# A minibinder against Psychroflexus shikimate kinase

Target, shikimate kinase from Psychroflexus: MKRIVICGYMGVGKTTIGKLVSEKIKIPFFDLDQLITIHESSSVKQIFEAKGEIYFRKLEHEVLSNFLKSNKEFVLSLGGGTPLYYNNSSICFEPNEILSVYLEATLGLLVDRLIVESADRPIISHLATKNDLEDFIRKHLFERHHIYAKAKHKVKVDAKTPNDISNEIINLMS

Starting minibinder, 70 residues: NKIKKAIKKFIRKLTKLIDEKEYLKSLLKYPEYFTEKIQERIKEMLKEAIKKIKELVKKFIKEIKRLLNN

Predicted structure:
């Protein structure tokens, strides 16, 4: 049975890497935010606006918990905030039958990727300069790093192709 | 300029919708992961994503024609 959970900061490539792993091992890929939108028939933004963050985080926990209980084979990418709430890090990272991976990028790589994508990401779209973005990401990542690091494995992404990273993850399965 | 900006915005939006469409299609390859109700919801969301793609392309063509005629 193959159960893979991928966590990490926004812009690190969780979806790209997760899809590649899924294709190589022939196990379906799921994105937790998308599972939530399917269950609610609403976007994450719409859920936040209509019902608030407390509701969203409870829903996130319930969808995550049920998904993990009901399925034996998957590649699942978490939202950047998912591990911070409820016992989500525990149910994802502690079980021996789940291969949990923290995709870690340097601050510089994250800044370079996110400055290109900033208009599409509300949490950073208002930041005017590269230095403002860097300062925000540094603090925001610092607040989250310790929880991501609870994943059983850490894979550094800098200077590696998506193919290299996906193969590194697959090698952890053996 | 305005045309370059419009193309960039269109490509961003189109890529997002195509990714959503392809992801929803991929989920339907694994129906055993979902109840029948959720499978129907995925199918409905797929149809809506396709509709949004068609509407976005139509809107973009109209916008480009407007910009080229000015």
């Amino acid at each position: 049975m193959k159960r893979i959970v991928i966590c990490g900061y926004m812009g690190v490539g969780k979806t790209t890497i997760g899809k590649l792993v899924s294709e190589k091992i022939k196990i379906p890929f799921f994105d937790l935010d998308q599972l939530i939108t399917i269950h609610e028939s609403s976007s994450v933004k719409q859920i936040f606006e209509a019902k608030g963050e407390i509701y969203f985080r409870k829903l996130e926990h319930e969808v995550l918990s049920n998904f993990l209980k009901s399925n034996k084979e998957f590649v699942l990418s978490l939202g950047g905030g998912t591990p911070l709430y409820y016992n989500n890090s525990s149910i994802c990272f502690e079980p021996n039958e789940i291969l949990s991976v923290y995709l870690e990028a340097t601050l510089g790589l994250l800044v370079d990727r996110l400055i290109v994508e900033s208009a599409d990401r509300p949490i950073i779209s208002h930041l005017a300069t590269k230095n403002d973005l860097e300062d925000f990401i540094r603090k925001h990542l610092f607040e989250r790093h310790h929880i991501y690091a609870k994943a059983k494995h850490k894979v550094k992404v800098d200077a590696k192709t998506p193919n290299d990273i996906s193969n590194e993850i697959i090698n952890l399965m053996s | 300029n305005k045309i370059k900006k419009a193309i960039k915005k269109f490509i961003r939006k189109l890529t997002k919708l195509i990714d959503e469409k392809e992801y929803l299609k991929s989920l339907l390859k694994y129906p055993e992961y979902f109840t029948e109700k959720i499978q129907e919801r995925i199918k409905e969301m797929l149809k809506e994503a396709i509709k949004k793609i068609k509407e976005l392309v139509k809107k973009f063509i109209k916008e480009i024609k407007r910009l080229l005629n000015n």

The site on the target includes a strand bearing Phe29, Phe30 and Asp31, preceded by Pro28, and a helix bearing Gln34, Leu35, Thr37, Ile38 and His39, followed by Ser41. Phe67, Lys72 and Glu73 border it, and another helix presents Asp120. The binder faces this surface with helix 1, helix 2 and the loop between them.

Nothing here is measured in a lab: both the structures and the effects of replacements are computed. Each design is built from and compared with the template, the best design up to that point. All replacements are in the binder.

## Helix 2 and the target's Ile38

The combination of p.Leu24Phe, p.Phe34Met, p.Ile38Phe and p.Ile42Thr is likely a large setback. In the template, binder Phe34 in the loop lies against target Phe30, and binder Ile42 in helix 2 against target Ile38. Binder Ile38 only grazes the target, and Leu24 in helix 1 makes no lasting contact. The design cannot be placed reliably on the target. Disturbed hydrophobic packing is a plausible cause, but no single replacement can be blamed.

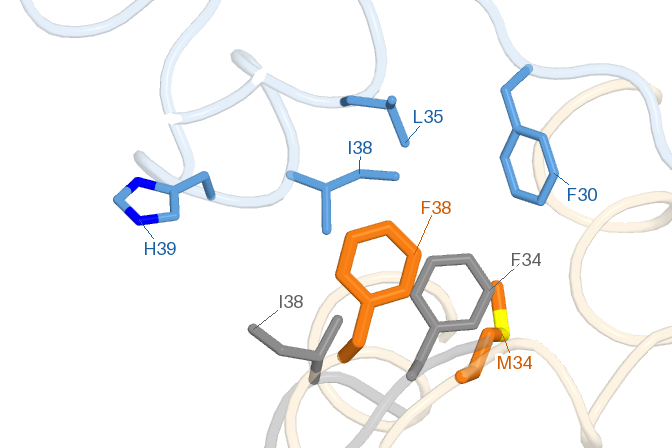
Binder p.Ile38Phe and p.Phe34Met near target Phe30, Leu35, Ile38 and His39, with old side chains in gray, new ones in orange and target residues in blue. In every panel, a dashed line is a polar contact in that particular model; some don't hold up in repeat predictions, and the text doesn't count them.

For variant p.Ile38Glu, predicted target affinity is higher than the template's. Where the isoleucine brushed target Ile38, the glutamate rests against it. Binder Tyr23, Phe34 and Arg41 also gain packing, on target Lys19, Leu35 and Ile38 respectively. Glutamate can offer its methylenes to a hydrophobic neighbor while its charge stays in water, which may let the binder seat more closely. This design becomes the template.

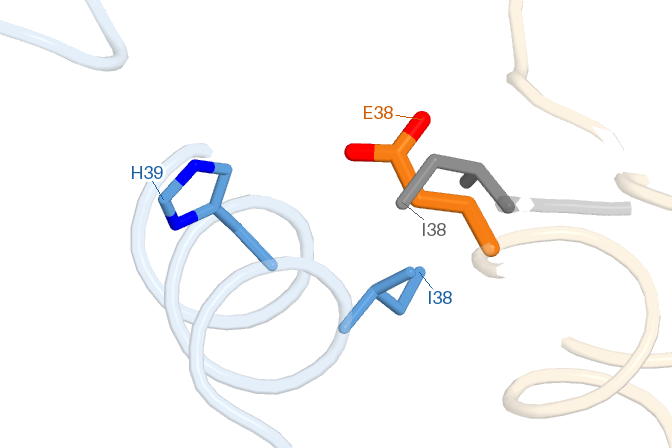
Binder p.Ile38Glu beside target Ile38 and His39.

The variant carrying p.Arg12Tyr, p.Asp19Trp, p.Glu38Lys and p.Arg41Phe is expected to bind far less avidly than the template. In helix 1, Arg12 had formed a salt bridge with target Asp120, and Asp19 had skimmed target Lys19. In helix 2, Glu38 and Arg41 had both leaned on target Ile38, with Arg41 also reaching Ser41. No dependable binding position emerges, so the charge reversal cannot be separated from the added aromatic bulk.

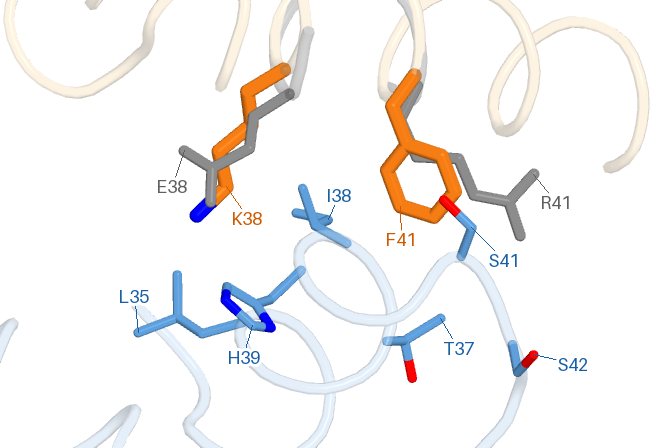
Binder p.Arg41Phe and p.Glu38Lys, overlaid on the earlier design's pose, near target Leu35, Thr37, Ile38, His39 and Ser41.

## Helix 1 and the loop

With p.Arg12Asn, predicted affinity stays flat. The short, neutral asparagine gives up the salt bridge to target Asp120 and finds no stable partner. That bridge seems to add little, as is common for ion pairs exposed to water. The template keeps Arg12.

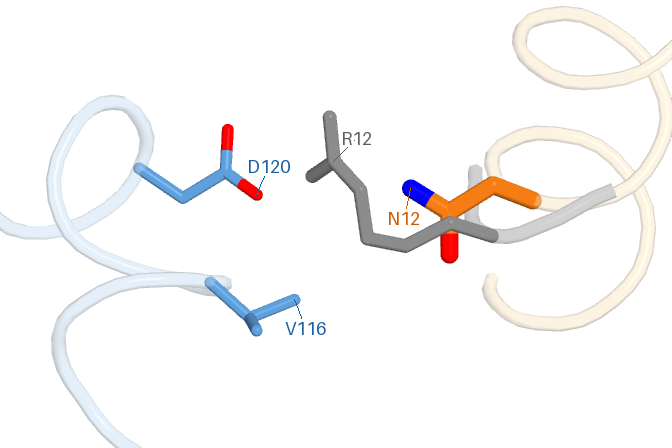
Binder p.Arg12Asn near target Val116 and Asp120.

Pairing p.Tyr23Phe with p.Arg41Tyr is likely a wash. Binder Phe23 still covers target Phe29 and Gln34, but it has no hydroxyl to hydrogen bond with the Asp31 backbone, and it loses Lys19. In helix 2, Tyr41 keeps the arginine's contacts with target Ile38 and Ser41 and adds Thr37. Target Ile38 gains binder Phe34 as a partner and loses Met45. These changes may offset one another or may each be minor. Neither replacement is kept.

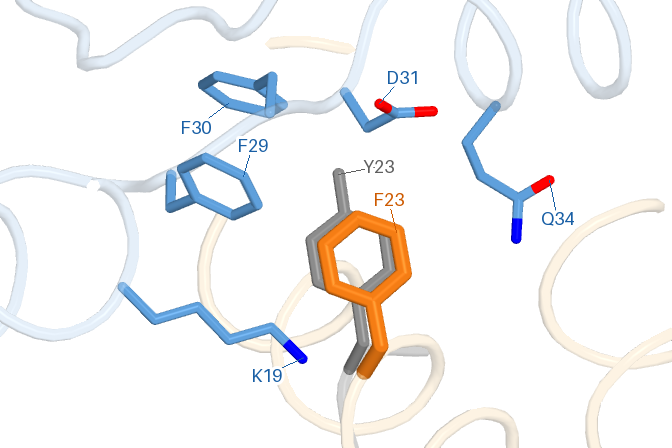
Binder p.Tyr23Phe among target Lys19, Phe29, Phe30, Asp31 and Gln34.

For the variant with p.Arg12Gly, p.Tyr30His, p.Glu32Ala and p.Tyr33Phe, predicted affinity is lower than the template's. Gly12 leaves target Asp120 and is a poor helix former. In the loop, His30 stays on target Pro28, while Ala32 hardly reaches Lys72, against which the glutamate had lain. Phe33 retains target Pro28, Phe30 and Lys72 and adds Phe67, but lacks the tyrosine's hydrogen bond to the Glu73 backbone. Several of these losses could contribute.

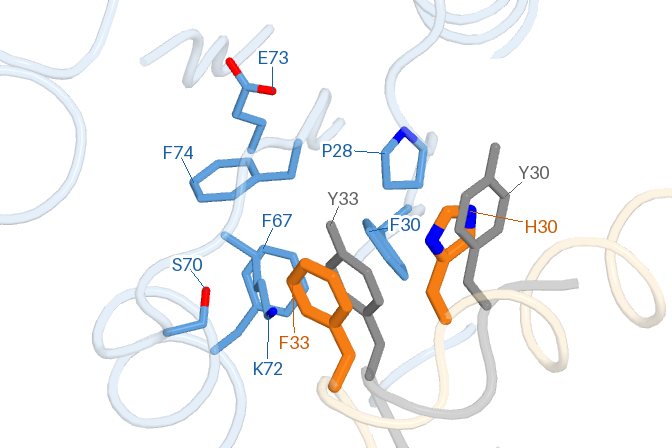
Binder p.Tyr33Phe and p.Tyr30His near target Pro28, Phe30, Phe67, Lys72 and Glu73.

The p.Tyr30Phe variant is expected to bind about as well as the template. Either ring sits against target Pro28. Aromatic faces stack well on proline, and here the hydroxyl appears dispensable. Tyr30 stays in the template.

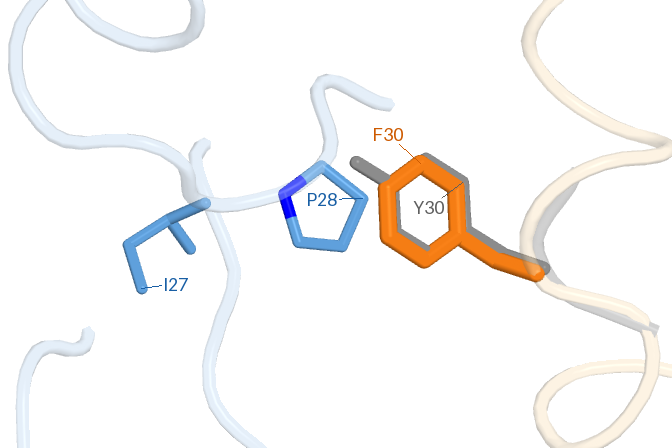
Binder p.Tyr30Phe beside target Ile27 and Pro28.

With p.Arg12Tyr alone, predicted affinity is essentially level. Tyrosine trades the salt bridge with target Asp120 for a hydrogen bond, and binder Lys16 loses its own bridge to that aspartate. The replacement is not adopted, but its tolerance suggests that the earlier large drop involving Tyr12 needed one or more of the accompanying changes.

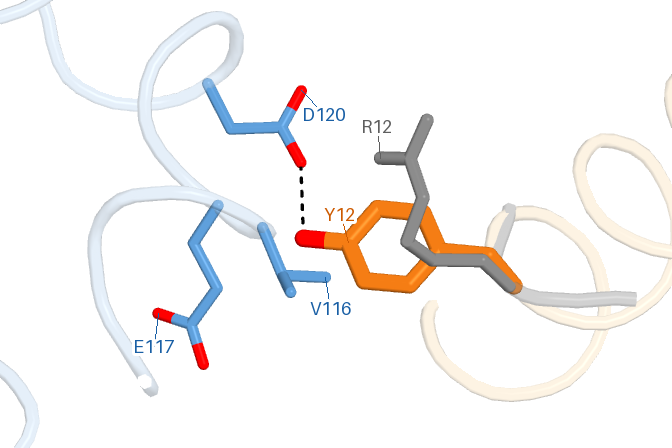
Binder p.Arg12Tyr near target Val116, Glu117 and Asp120.

## Around the target's Thr37 and Ser41

The replacement p.Met45Thr is likely a setback. From helix 2, methionine reaches across target Thr37 and Ile38, whereas the shorter threonine holds on to neither. Binder Arg41 exchanges its packing on target Ser41 for hydrogen bonds to that residue and to the backbone of Ile38 and His39. These evidently do not compensate, which suggests that position 45 needs nonpolar reach.

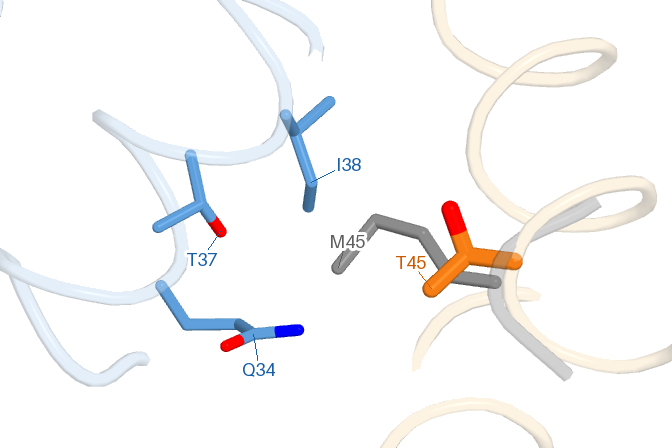
Binder p.Met45Thr near target Gln34, Thr37 and Ile38.

For the variant with p.Leu27Gln and p.Arg41Asn, predicted affinity is higher than the template's. In helix 1, Gln27 keeps the leucine's contact with target Phe30 and adds a hydrogen bond to the Phe29 backbone. In helix 2, Asn41 stays against target Ser41 and hydrogen bonds to the Ile38 backbone in place of the arginine's packing there. Binder Lys16, Tyr23 and Leu24 gain packing on target Asp120, Asp31 and Ile38 respectively, although Tyr23 leaves Lys19.

Side-chain amides are good partners for exposed backbone groups, which may explain the gain, but their separate shares are unknown. Both replacements enter the template.

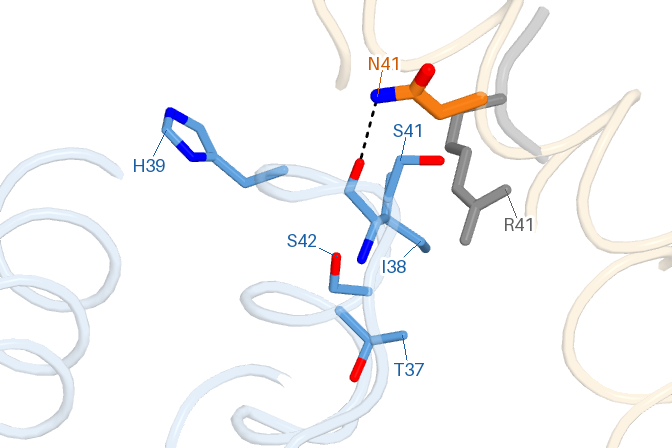
Binder p.Arg41Asn near target Thr37, Ile38, His39 and Ser41.

The variant combining p.Leu24Phe, p.Tyr30Trp, p.Asn41Arg and p.Met45Leu is expected to bind much less avidly than the template. Binder Phe24 keeps target Ile38 and adds Gln34, and Trp30 remains on Pro28. Arg41 packs against target Ile38 and Ser41, with the backbone hydrogen bond moving from the former to the latter. Leu45 touches Thr37 but misses Ile38.

Elsewhere, binder Lys16 stops packing on target Asp120, Glu32 leaves Lys72, and Tyr33 shifts from Phe67 to Asn71. The bulky tryptophan may displace the loop, though this design cannot isolate that effect.

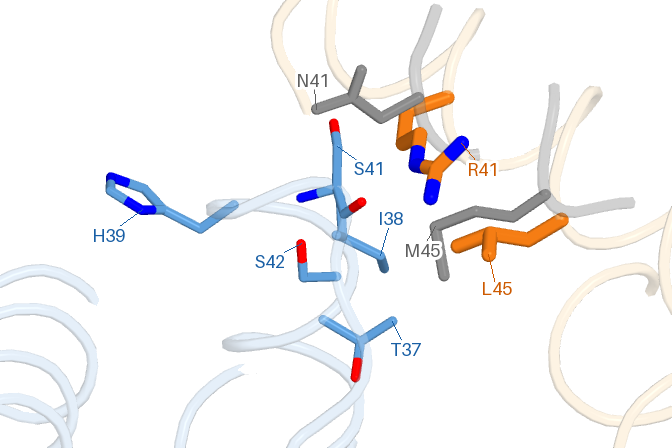
Binder p.Asn41Arg and p.Met45Leu near target Thr37, Ile38, His39 and Ser41.

## The loop over the target's Pro28 and Phe30

With p.Arg12Ile and p.Tyr30Met together, predicted affinity goes down. Ile12 has no lasting contact with target Asp120, and binder Lys16 and Tyr23 lose packing on Asp120 and Asp31 respectively. Met30 touches target Phe30 as well as Pro28. Since position 12 has tolerated other changes, the exchange of a rigid ring for a flexible chain at position 30 is the likelier cause, although the two are not separated.

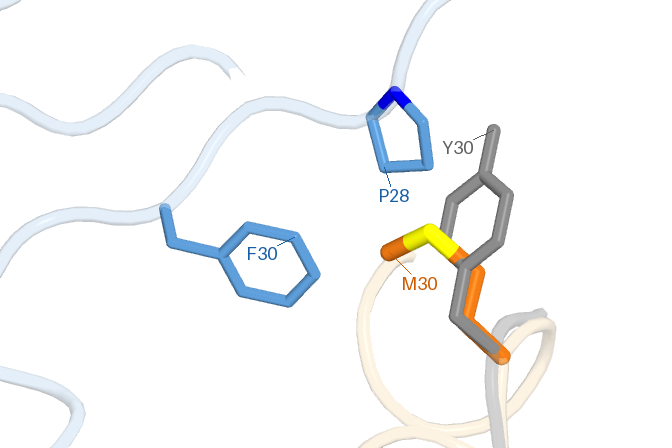
Binder p.Tyr30Met beside target Pro28 and Phe30.

The replacement p.Tyr33His is likely a major setback. Binder Tyr33 nestles among target Pro28, Phe30, Phe67 and Lys72 while hydrogen bonding to the Glu73 backbone. Of these partners, histidine retains only Phe30, and it hydrogen bonds to Asn71 instead. Binder Glu32 also loses target Lys72. The smaller, more polar ring seems unable to fill this largely hydrophobic niche and anchor the loop.

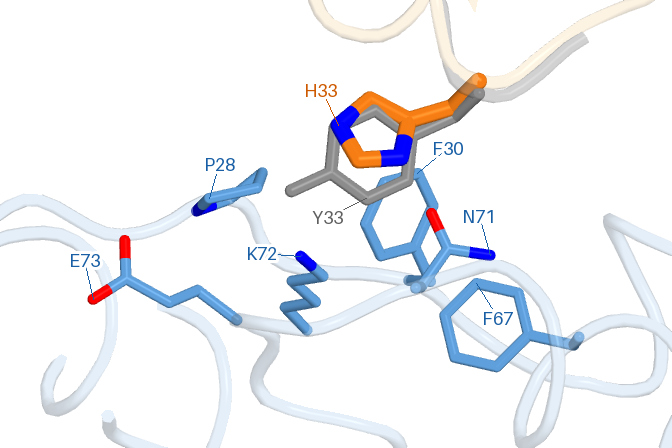
Binder p.Tyr33His among target Pro28, Phe30, Phe67, Asn71, Lys72 and Glu73.

For the variant with p.Lys16Val and p.Tyr30Arg, predicted affinity is far below the template's. In helix 1, Val16 gives up the lysine's packing and salt bridge with target Asp120. Arg30 still meets target Pro28, but the surrounding interface loosens. Binder Tyr23 loses packing on target Asp31, Gln27 loses its hydrogen bond to Phe29, and Glu32 leaves Lys72, while Tyr33 picks up Asn71.

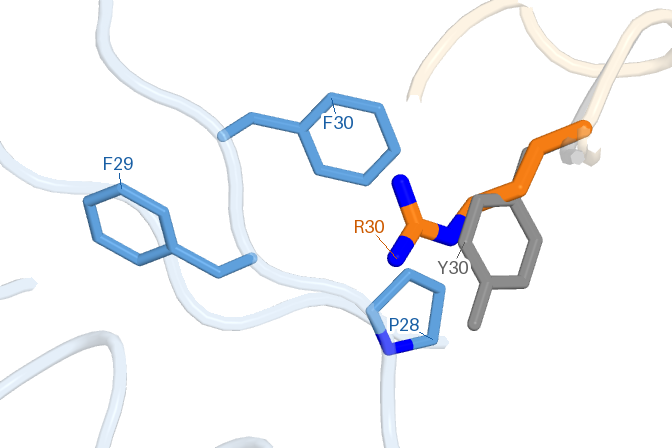
Binder p.Tyr30Arg near target Pro28, Phe29 and Phe30.

## Helix 1 at the target's Asp120

The p.Lys16Val variant is expected to bind about as avidly as the template, even though valine makes no lasting contact with target Asp120. This points to Arg30 as the main cause of the preceding drop, alone or in concert with Val16. A flexible, charged side chain is probably a poor substitute for the ring over target Pro28. The template keeps Lys16.

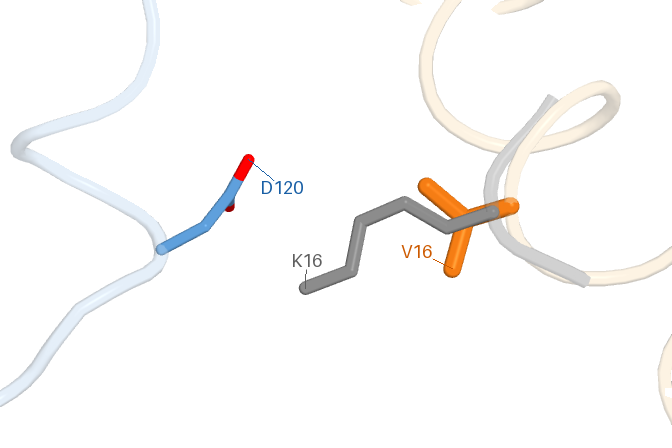
Binder p.Lys16Val near target Asp120.

With p.Arg12Leu, predicted affinity holds steady. Leucine suits a helix, but it cannot form the salt bridge to target Asp120 and makes no other stable contact. As with asparagine, losing the bridge costs little. The result adds to the suspicion against Met30 in the earlier pair, although leucine is not an exact stand-in for isoleucine. The template is unchanged.

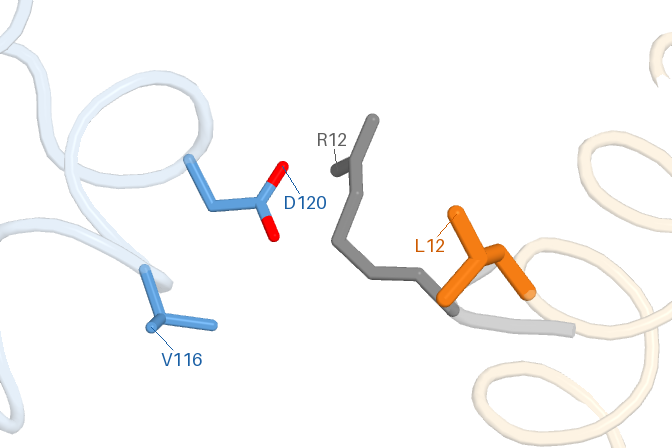
Binder p.Arg12Leu near target Val116 and Asp120.

## The patch from the target's Phe30 to Ile38

The combination of p.Glu20Leu, p.Leu24Phe, p.Phe34Tyr and p.Met45Leu is likely an improvement. In helix 1, Leu20 just brushes target Gln34, where glutamate had no lasting contact, and Phe24 takes over the leucine's place on Ile38. Binder Tyr34 keeps the phenylalanine's contacts with target Phe30, Leu35 and Ile38, and Leu45 covers Thr37 and Ile38 as methionine did.

The partners hardly change, so the contacts do not explain the gain, and no single replacement earns the credit. Phe24 and Leu45 both appeared in a much poorer design, so their presence there did not make them unsuitable in every setting. All four replacements are kept.

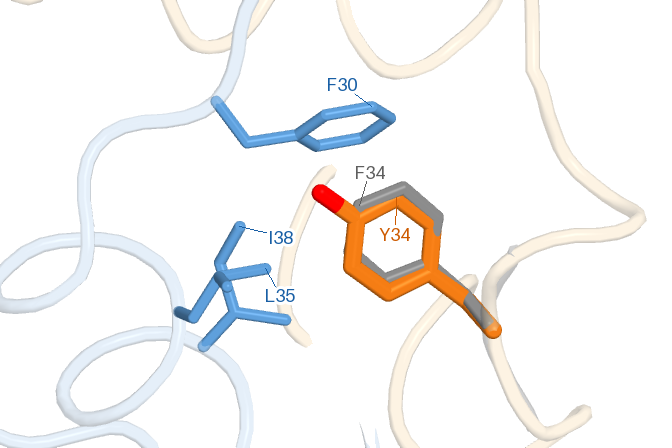
Binder p.Phe34Tyr against target Phe30, Leu35 and Ile38.

## The whole interface

This last design is the best overall, with a confidently modelled interface and predicted binding far better than the starting design's. It carries p.Glu20Leu, p.Leu24Phe, p.Leu27Gln, p.Phe34Tyr, p.Ile38Glu, p.Arg41Asn and p.Met45Leu.

Final minibinder: NKIKKAIKKFIRKLTKLIDLKEYFKSQLKYPEYYTEKEQENIKELLKEAIKKIKELVKKFIKEIKRLLNN

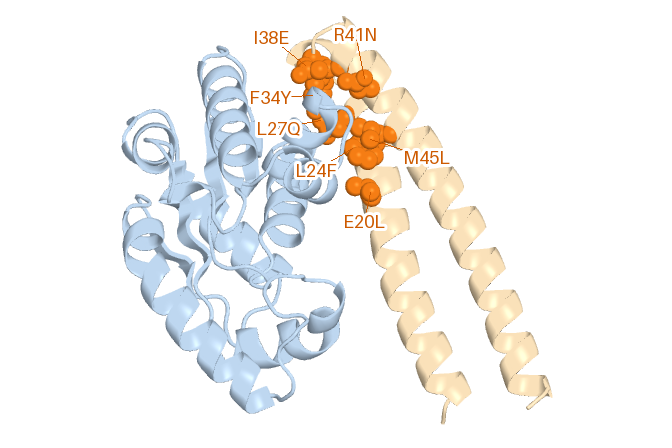
The final complex, with the target in pale blue, the binder in pale orange and side chains that differ from the start as orange spheres.

The predictions favor a binder that covers the target's hydrophobic surface from Pro28 and Phe30 to Ile38. In the binder's loop, they favor tyrosine at 33, tyrosine or phenylalanine over target Pro28 at 30, and an aromatic ring at 34. Target Ile38 is best surrounded by binder Phe24, Glu38, Ile42 and a long nonpolar residue at 45, either methionine or leucine.

Polar groups appear useful where they meet target backbone, as with binder Gln27 and Asn41, which are favored as a pair. Binder Tyr23 supplies both packing along the target strand and a backbone hydrogen bond, although its hydroxyl is not shown to be essential. Binder Arg12 and Lys16 can each give up the salt bridge to target Asp120 at little predicted cost.

The clearest choices to avoid in the binder are histidine at 33, threonine at 45 and probably arginine at 30. Histidine, methionine and tryptophan at 30 are also suspect, though each appears only alongside other replacements.